# Nanobody design against a Streptococcus gallolyticus glyoxalase-family protein

The starting design was a 120-residue nanobody (VHH), modelled against a largely helical patch of the glyoxalase/bleomycin resistance protein/dioxygenase from Streptococcus gallolyticus. All structures and binding effects here were computed rather than measured, and they may be mistaken.

Target sequence: MKSISQIMLYVEDTEKCATFWVEKIGFTLKQTMLGPAETTAFVLVPQADSETAIVLLNKRAVAEYSPEVNLETPSLMFSCDDVKQTRENLTRLGVVVGDIVQIGNVLTCNFCDPEGHYFAFSESK

Starting nanobody sequence: QVQLQESGGGLVQAGGSLRLSCAASGSIRVRRLSGWYRQAPGKQRELLASINVLGKTKYADSVKDRFTISRDNAKNTVYLQINSLKPEDTAVYYCNSLIRDEDVIDGDYWGQGTQVTVSS

Co-folded model of the target and the binder:
């Protein structure tokens, strides 16, 4: 094993969620792939040259074809340069965000996708 | 400041092909929607094709079998492949994009245009 190449997120509406990650969170669509039951999977990266991607897969199709897969949303922490500024930008774009919380020396904040899944971001000093 | 620059136009014989490019530069966070338009002398500008952030395309009926819009996110460039060209395709071709800059401000941007001339 060398690195994490892909993190799967299982969602009800892959187009709506992919649009959210690109337009609101600032990810880039790297490519599309064929998912189960001829559904489209979206491969999203935070930077064009990132080695780790998020892959949005249709939840119902995966449940049908691979019933052993855990479909729950993992806890993900993203890095940013400025938590306060990032929270302001997301708020202006209509993203549901939580309050800034200090954990040790690090500021963190949560945000919500269109389907009620929560993720966090923190400063990567 | 965001800027769009078209290229790839020129003189071509009927039946030929060209690939038009629309490069974007400046403080760009996301290129949300892009389109290619053309305007012949004395005519209104017409929308030929559009492409969204997921790569979904739409085409005018007049060109749907001859033209292909695509994008390269790594190069921040949108393309129009124009095939089986006819003299009536002679026009100035413009790209347009709805772009969100790094200050999270949306703007509607146009390039300067590139001339396509198709000889019979």
């Amino acid at each position: 094993m060398k690195s994490i190449s892909q993190i799967m997120l299982y969602v009800e509406d892959t187009e709506k969620c992919a649009t959210f990650w690109v337009e609101k969170i600032g990810f880039t669509l790297k490519q599309t792939m064929l998912g189960p039951a001829e559904t489209t999977a979206f491969v999203l990266v935070p930077q064009a040259d990132s080695e780790t991607a998020i892959v949005l897969l249709n939840k119902r199709a995966v449940a049908e074809y691979s019933p052993e897969v855990n479909l729950e949303t993992p806890s993900l922490m993203f890095s940013c340069d400025d938590v306060k500024q990032t929270r302001e930008n997301l708020t202006r774009l209509g993203v549901v965000v939580g309050d800034i919380v200090q954990i040790g020396n690090v500021l963190t904040c949560n945000f919500c996708d269109p389907e009620g899944h929560y993720f966090a971001f923190s400063e990567s000093k | 400041q965001v800027q769009l620059q078209e290229s790839g136009g020129g003189l071509v014989q009927a039946g030929g092909s060209l690939r038009l490019s629309c490069a974007a530069s400046g403080s760009i966070r996301v290129r949300r929607l892009s389109g290619w338009y053309r305007q012949a002398p004395g005519k209104q500008r017409e929308l030929l094709a559009s492409i969204n952030v997921l790569g979904k395309t739409k085409y005018a009926d007049s060109v749907k079998d001859r033209f292909t819009i695509s994008r390269d996110n790594a190069k921040n460039t949108v393309y129009l492949q124009i095939n089986s060209l006819k003299p009536e395709d002679t026009a100035v071709y413009y790209c347009n994009s709805l772009i969100r800059d790094e200050d999270v401000i949306d703007g509607d941007y146009w390039g300067q245009g590139t001339q396509v001339t198709v000889s019979s």

Residues are numbered sequentially along each chain, without an antibody scheme. All three binder CDRs met at the target's Glu23. In CDR1, Arg32 formed a salt bridge with it, while Arg29 hydrogen-bonded to the backbone of target Lys24. In CDR2, Val53 lay against target Val22 and Glu23, Leu54 against Glu15, Ala18 and Phe42, and Lys56 paired with Glu15.

In CDR3, Arg100 hydrogen-bonded to the backbone of target Glu23 and rested on Leu93. The backbone of binder Asp103 hydrogen-bonded to target Arg92, and binder Val104 touched target Asn89 and Leu93. From the framework, Asn73 reached target Thr28 and the backbone of target Leu29.

Each trial applied swaps to the reference, meaning the best binder design up to that point.

## Trial 1: R29F

Phenylalanine replaced binder Arg29, which had hydrogen-bonded to the backbone of target Lys24. Predicted binding was much weaker, and the starting design remained the reference. The variant could not be placed reliably on the target. A phenyl ring cannot donate that hydrogen bond, which may have mattered in this design.

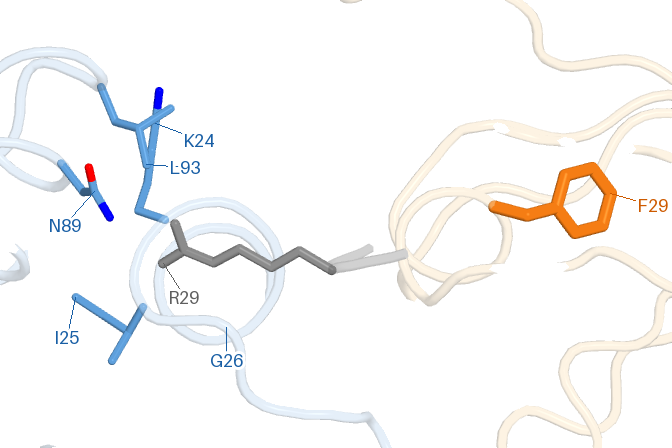
R29F laid onto the earlier pose near target Lys24, Ile25 and Gly26, with the old side chain in gray, the new one in orange and target residues in blue. Here and below, any dashes link polar atoms that lie close in one sampled model; some don't hold up in repeat predictions, and the text doesn't count them.

## Trial 2: V53S, V104L

Binder Val53, against target Val22 and Glu23, became serine, and binder Val104, against target Asn89 and Leu93, became leucine. The pair was predicted to be beneficial, and both swaps entered the reference.

Ser53 hydrogen-bonded to target Glu23 while still resting against it, and binder Val30 also gained contact with that glutamate. Leu104 kept the valine's partners and added target Arg92. A small hydroxyl plausibly suited the nearby carboxylate, and leucine offered longer nonpolar reach, but their contributions could not be separated.

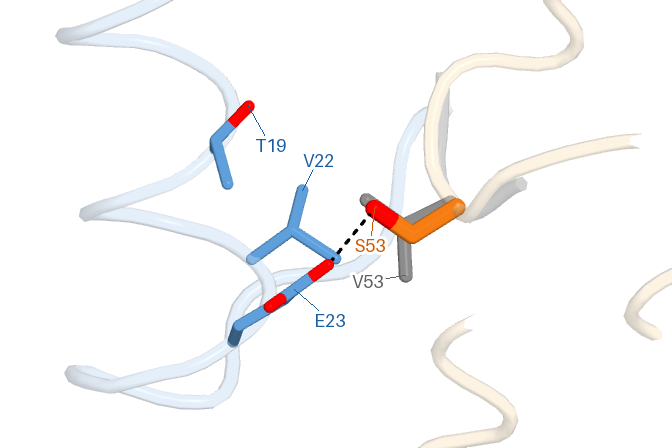
V53S beside target Thr19, Val22 and Glu23.

## Trial 3: R32H, S53Y, L54R, D103S

These swaps altered two binder partners of target Glu23, Arg32 and Ser53, along with Leu54, which sat on target Glu15, Ala18 and Phe42, and Asp103, whose backbone met target Arg92. The variant was expected to be a much weaker binder and was dropped. No trustworthy pose emerged. Losing the salt bridge, crowding position 53 and putting a charge against nonpolar residues were all possible causes.

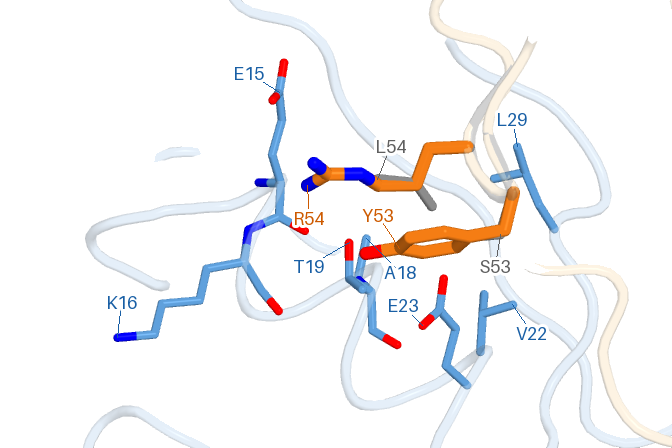
S53Y and L54R overlaid on the earlier pose, near target Glu15, Ala18, Val22 and Glu23.

## Trial 4: S53Y, L54I

Tyrosine replaced binder Ser53, a hydrogen-bond partner of target Glu23, and isoleucine replaced Leu54 on the patch around target Ala18 and Phe42. Together they were computed to be strongly unfavorable, so the reference stood. The binding mode was uncertain. Tyrosine may have been too large for the serine's place, and isoleucine, which branches closer to the backbone than leucine, may have fitted poorly.

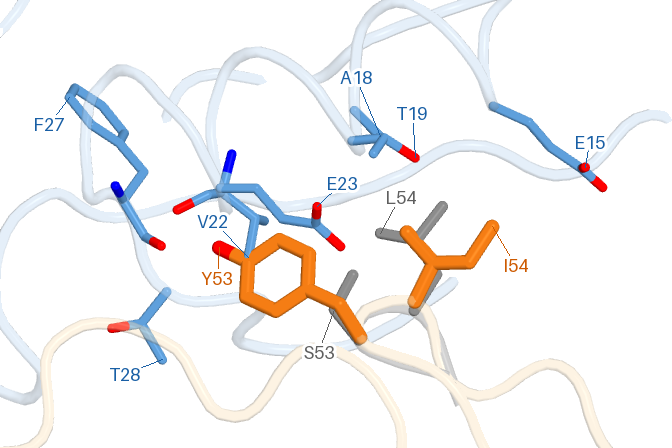
L54I and S53Y on the earlier pose, with target Glu15, Ala18, Val22 and Glu23.

## Trial 5: R29L, S53Q, R100K, D103E

In the reference, binder Arg29 only grazed target Lys24 and Ile25. Binder Ser53 and Arg100 hydrogen-bonded to target Glu23, and Asp103 to target Arg92. With all four swapped, the nanobody was predicted to bind far more weakly and was set aside. Its contacts could not be assigned with confidence. R100K and D103E preserved charge, so altered length or hydrogen-bond geometry may have mattered, though either of the other swaps could have been responsible.

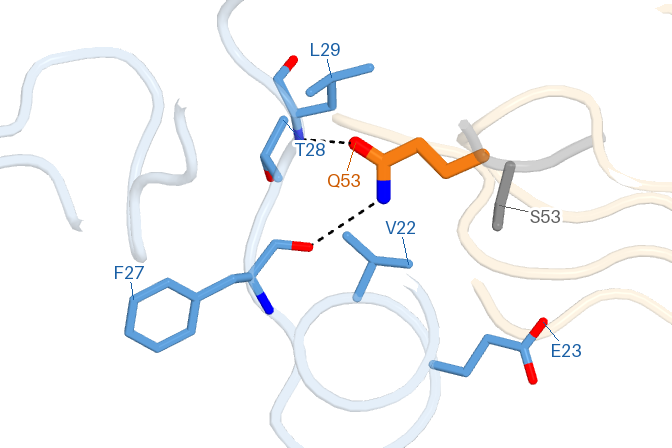
S53Q with target Val22, Glu23, Phe27, Thr28 and Leu29.

## Trial 6: K56I

Binder Lys56, which formed a salt bridge with target Glu15, became isoleucine. The swap was predicted to be neutral and was not adopted. Ile56 leaned on Glu15 without pairing charges, and binder Val30 lost contact with target Glu23. The bridge appeared dispensable, perhaps because ion pairs near solvent often gain little over their interactions with water.

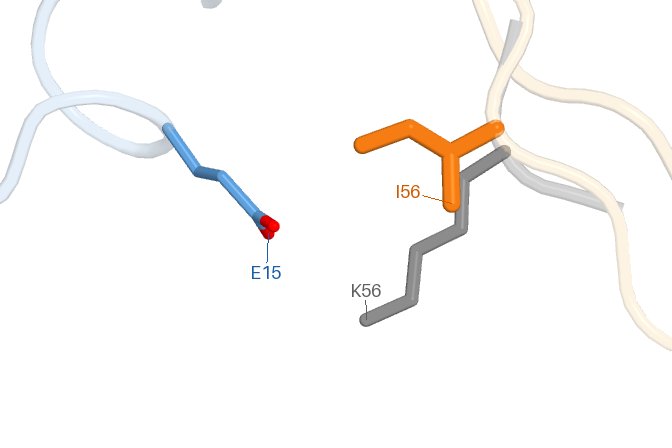
K56I next to target Glu15.

## Trial 7: R29L, R100F, D103Y, L104S

Binder Arg29, lightly touching target Lys24 and Ile25, changed along with three CDR3 residues. Of these, Arg100 had engaged target Glu23 and Leu93, Asp103 target Arg92, and Leu104 target Asn89, Arg92 and Leu93. Predicted binding was far weaker, leaving the reference unchanged. No dependable complex was obtained. Phenylalanine could not supply Arg100's hydrogen bond and serine offered little of Leu104's surface, so CDR3 may have lost its hold.

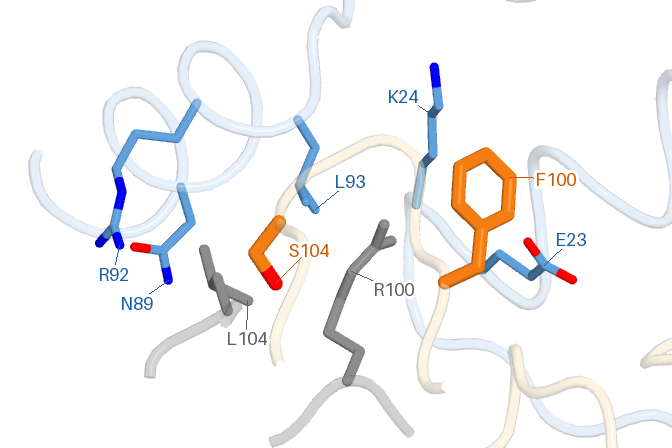
R100F and L104S superimposed on the earlier pose, near target Glu23, Asn89, Arg92 and Leu93.

## Trial 8: R29I, R32K

Two CDR1 arginines were swapped: Arg29, at the edge of target Lys24 and Ile25, and Arg32, bridged to target Glu23. The result was expected to be a weaker binder and was not kept. Lys32 preserved both the salt bridge and the packing, whereas Ile29 found no lasting contact. This pointed tentatively to position 29, although neither swap was isolated.

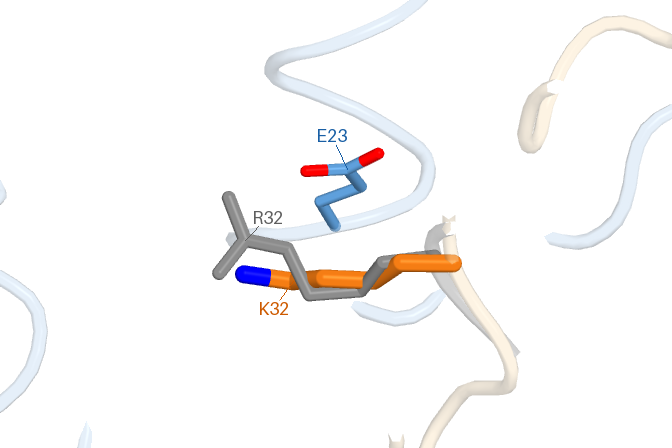
R32K beside target Glu23.

## Trial 9: L54Y, L104N

Binder Leu54, on target Glu15, Ala18 and Phe42, became tyrosine, while binder Leu104, on target Asn89, Arg92 and Leu93, became asparagine. The combination was predicted to be highly deleterious and was discarded. The nanobody's position was unresolved. Both swaps brought polar groups and different shapes to surfaces that leucine had covered, and either could have disrupted packing.

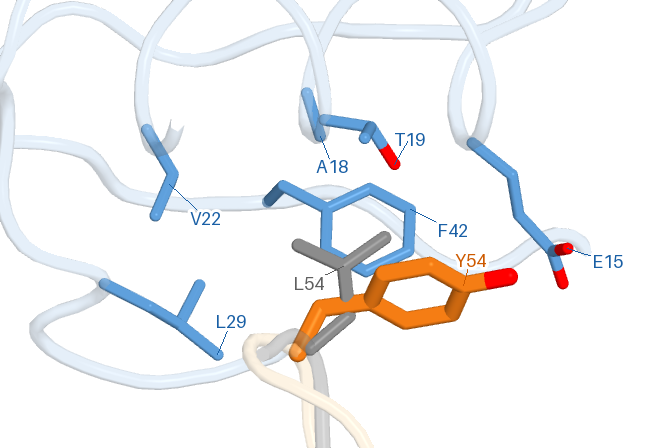
L54Y placed on the earlier pose, among target Glu15, Ala18, Val22 and Phe42.

## Trial 10: L54F

Phenylalanine took the place of binder Leu54 against target Glu15, Ala18 and Phe42. This swap alone made predicted binding much weaker, and the reference kept its leucine. There was no reliable pose to inspect. Since both side chains are hydrophobic, the site probably discriminated by size and shape, accepting leucine more readily than a rigid ring.

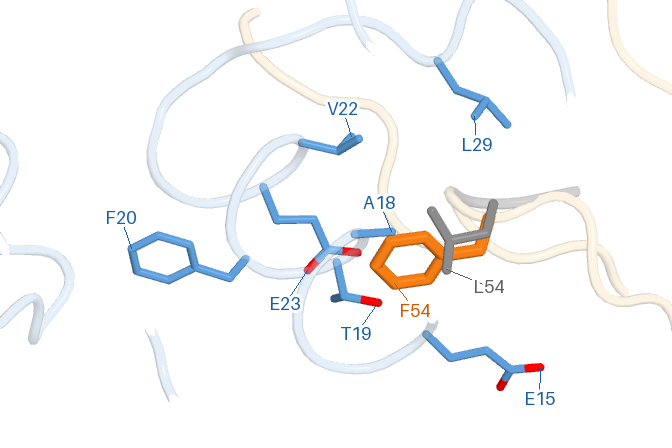
L54F laid over the earlier pose, near target Glu15, Ala18, Val22 and Leu29.

## Trial 11: R29S, S53G, L54F, R100G

The swaps covered binder Arg29, which brushed target Lys24 and Ile25, binder Ser53 and Arg100, both hydrogen-bonded to target Glu23, and Leu54 beside target Phe42. This variant was predicted to bind much more weakly and was rejected. Its placement was doubtful. L54F had been enough for such a result on its own, and the glycines removed hydrogen-bonding side chains while probably loosening their loops.

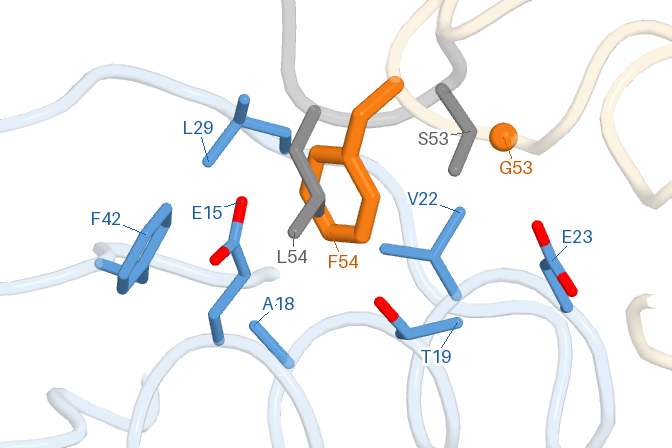
L54F and S53G with target Glu15, Ala18, Glu23 and Phe42.

## Trial 12: R32S

Serine replaced binder Arg32, which lay against target Glu23 in a salt bridge. The swap was computed to be unfavorable, and the reference held. Ser32 scarcely reached the glutamate. Binder Asn73 regained its starting contacts with target Thr28 and Leu29, but these apparently did not make up for the loss of a long, positive side chain.

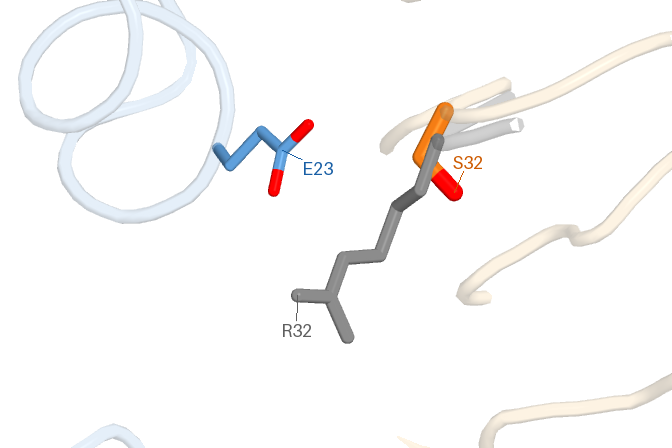
R32S next to target Glu23.

## Trial 13: R29F

Binder Arg29, in marginal contact with target Lys24 and Ile25, again became phenylalanine, this time alongside Ser53 and Leu104. Predicted binding was stronger, and the variant became the reference.

Phe29 settled on target Gly26, where the absence of a side chain can let a ring approach the backbone. Binder Asn73 also touched target Thr28 and hydrogen-bonded to the backbone of target Leu29. The same swap had been predicted to be highly deleterious in trial 1, so its effect depended on V53S, V104L or both. One likely explanation is that Arg29 no longer had a hydrogen bond to lose.

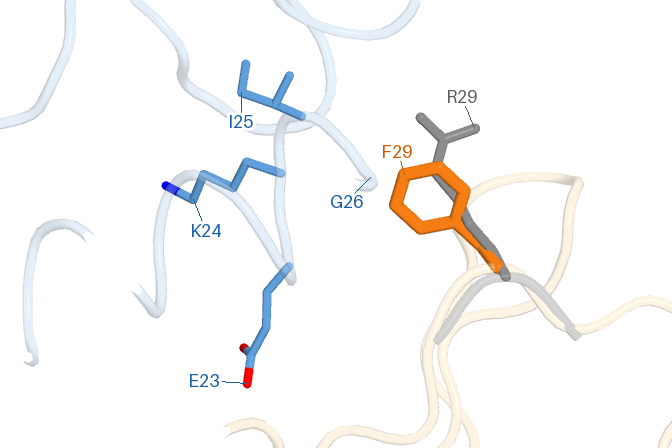
R29F with target Glu23, Lys24, Ile25 and Gly26.

## Trial 14: F29V, R32N, S53N, L54I

Four binder residues changed: Phe29 on target Gly26, Arg32 and Ser53 on target Glu23, and Leu54 on target Glu15, Ala18 and Phe42. The design was expected to be a far weaker binder and went no further. No convincing arrangement on the target was found. Asparagine removed the charge at position 32, as serine had, and the other swaps may have spoiled the local fit.

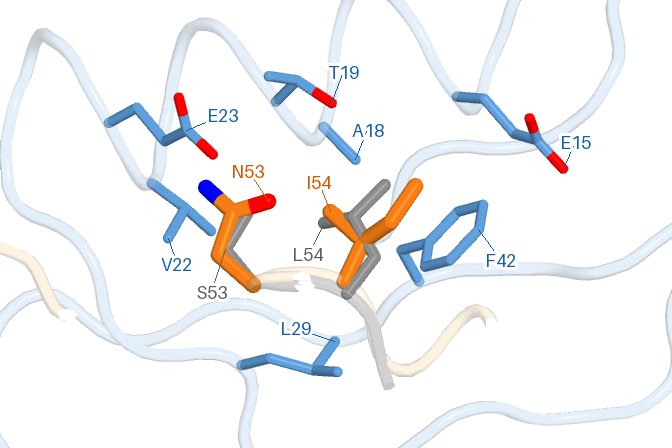
L54I and S53N overlaid on the earlier pose, with target Glu15, Ala18, Glu23 and Phe42.

## Trial 15: R32K, G55E, K56I, I105T

Binder Arg32 and Lys56 had formed salt bridges with target Glu23 and Glu15, respectively, while binder Gly55 had skimmed target Leu29 and binder Ile105 had just reached target Arg92. With all four swapped, the nanobody was predicted to bind more tightly and became the reference.

Lys32 kept its salt bridge, Glu55 lay against target Leu29, and Ile56 rested on target Glu15. Thr105 made no persistent contact, and binder Asn73 lost its contacts with target Thr28 and Leu29. Packing by the glutamate's methylene groups may have helped. K56I alone had been predicted to be neutral in an earlier reference, and no single swap could be credited here.

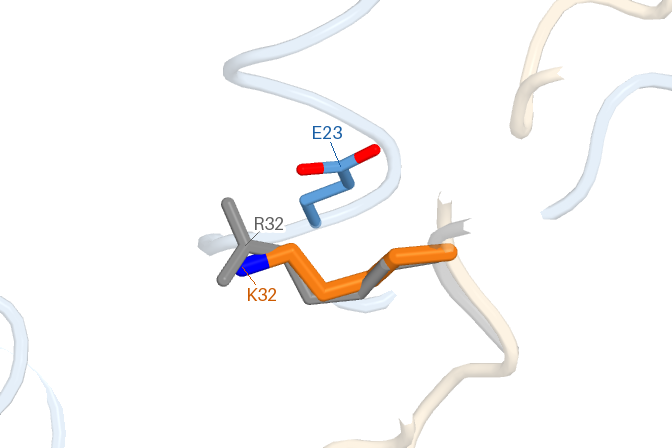
R32K shown with target Glu23.

## The final design

The design from trial 15 was the best overall, with much stronger predicted binding than the start and a confidently modelled interface. It carried R29F, R32K, V53S, G55E, K56I, V104L and I105T.

Final nanobody sequence: QVQLQESGGGLVQAGGSLRLSCAASGSIFVRKLSGWYRQAPGKQRELLASINSLEITKYADSVKDRFTISRDNAKNTVYLQINSLKPEDTAVYYCNSLIRDEDLTDGDYWGQGTQVTVSS

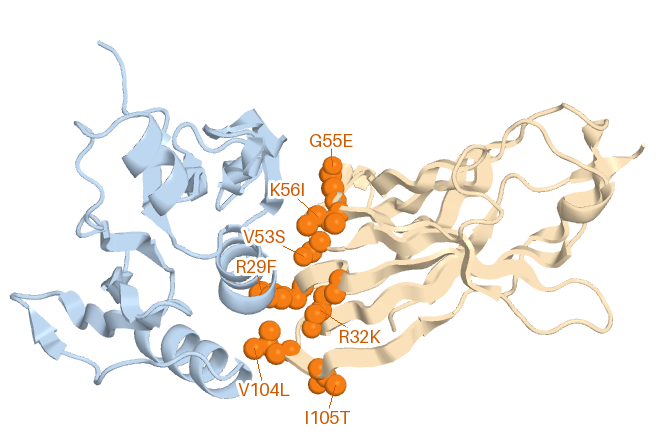
The whole final complex, with the target in pale blue, the binder in pale orange and side chains that differ from the start as orange spheres.

## What the target wants from a binder

The predictions favored surrounding target Glu23 with a long positive side chain at binder position 32, a small hydrogen-bonding serine at 53, Val30 alongside, and Arg100 reaching its backbone. They also favored leucine at binder position 54 against target Glu15, Ala18 and Phe42, and leucine at 104 against target Asn89 and Leu93, next to the backbone hydrogen bond from binder Asp103 to target Arg92.

Phenylalanine at binder position 29 was favored over arginine only once Ser53 and Leu104 were present. Position 56 accepted lysine or isoleucine, and glutamate at 55 added contact with target Leu29 as part of a favorable set.

The clearest things to avoid were phenylalanine at 54 and a short, uncharged residue at 32. Larger residues at 53, replacements for Arg100 and polar residues at 104 also accompanied much weaker predicted binding, but always with other swaps, so those warnings are less certain.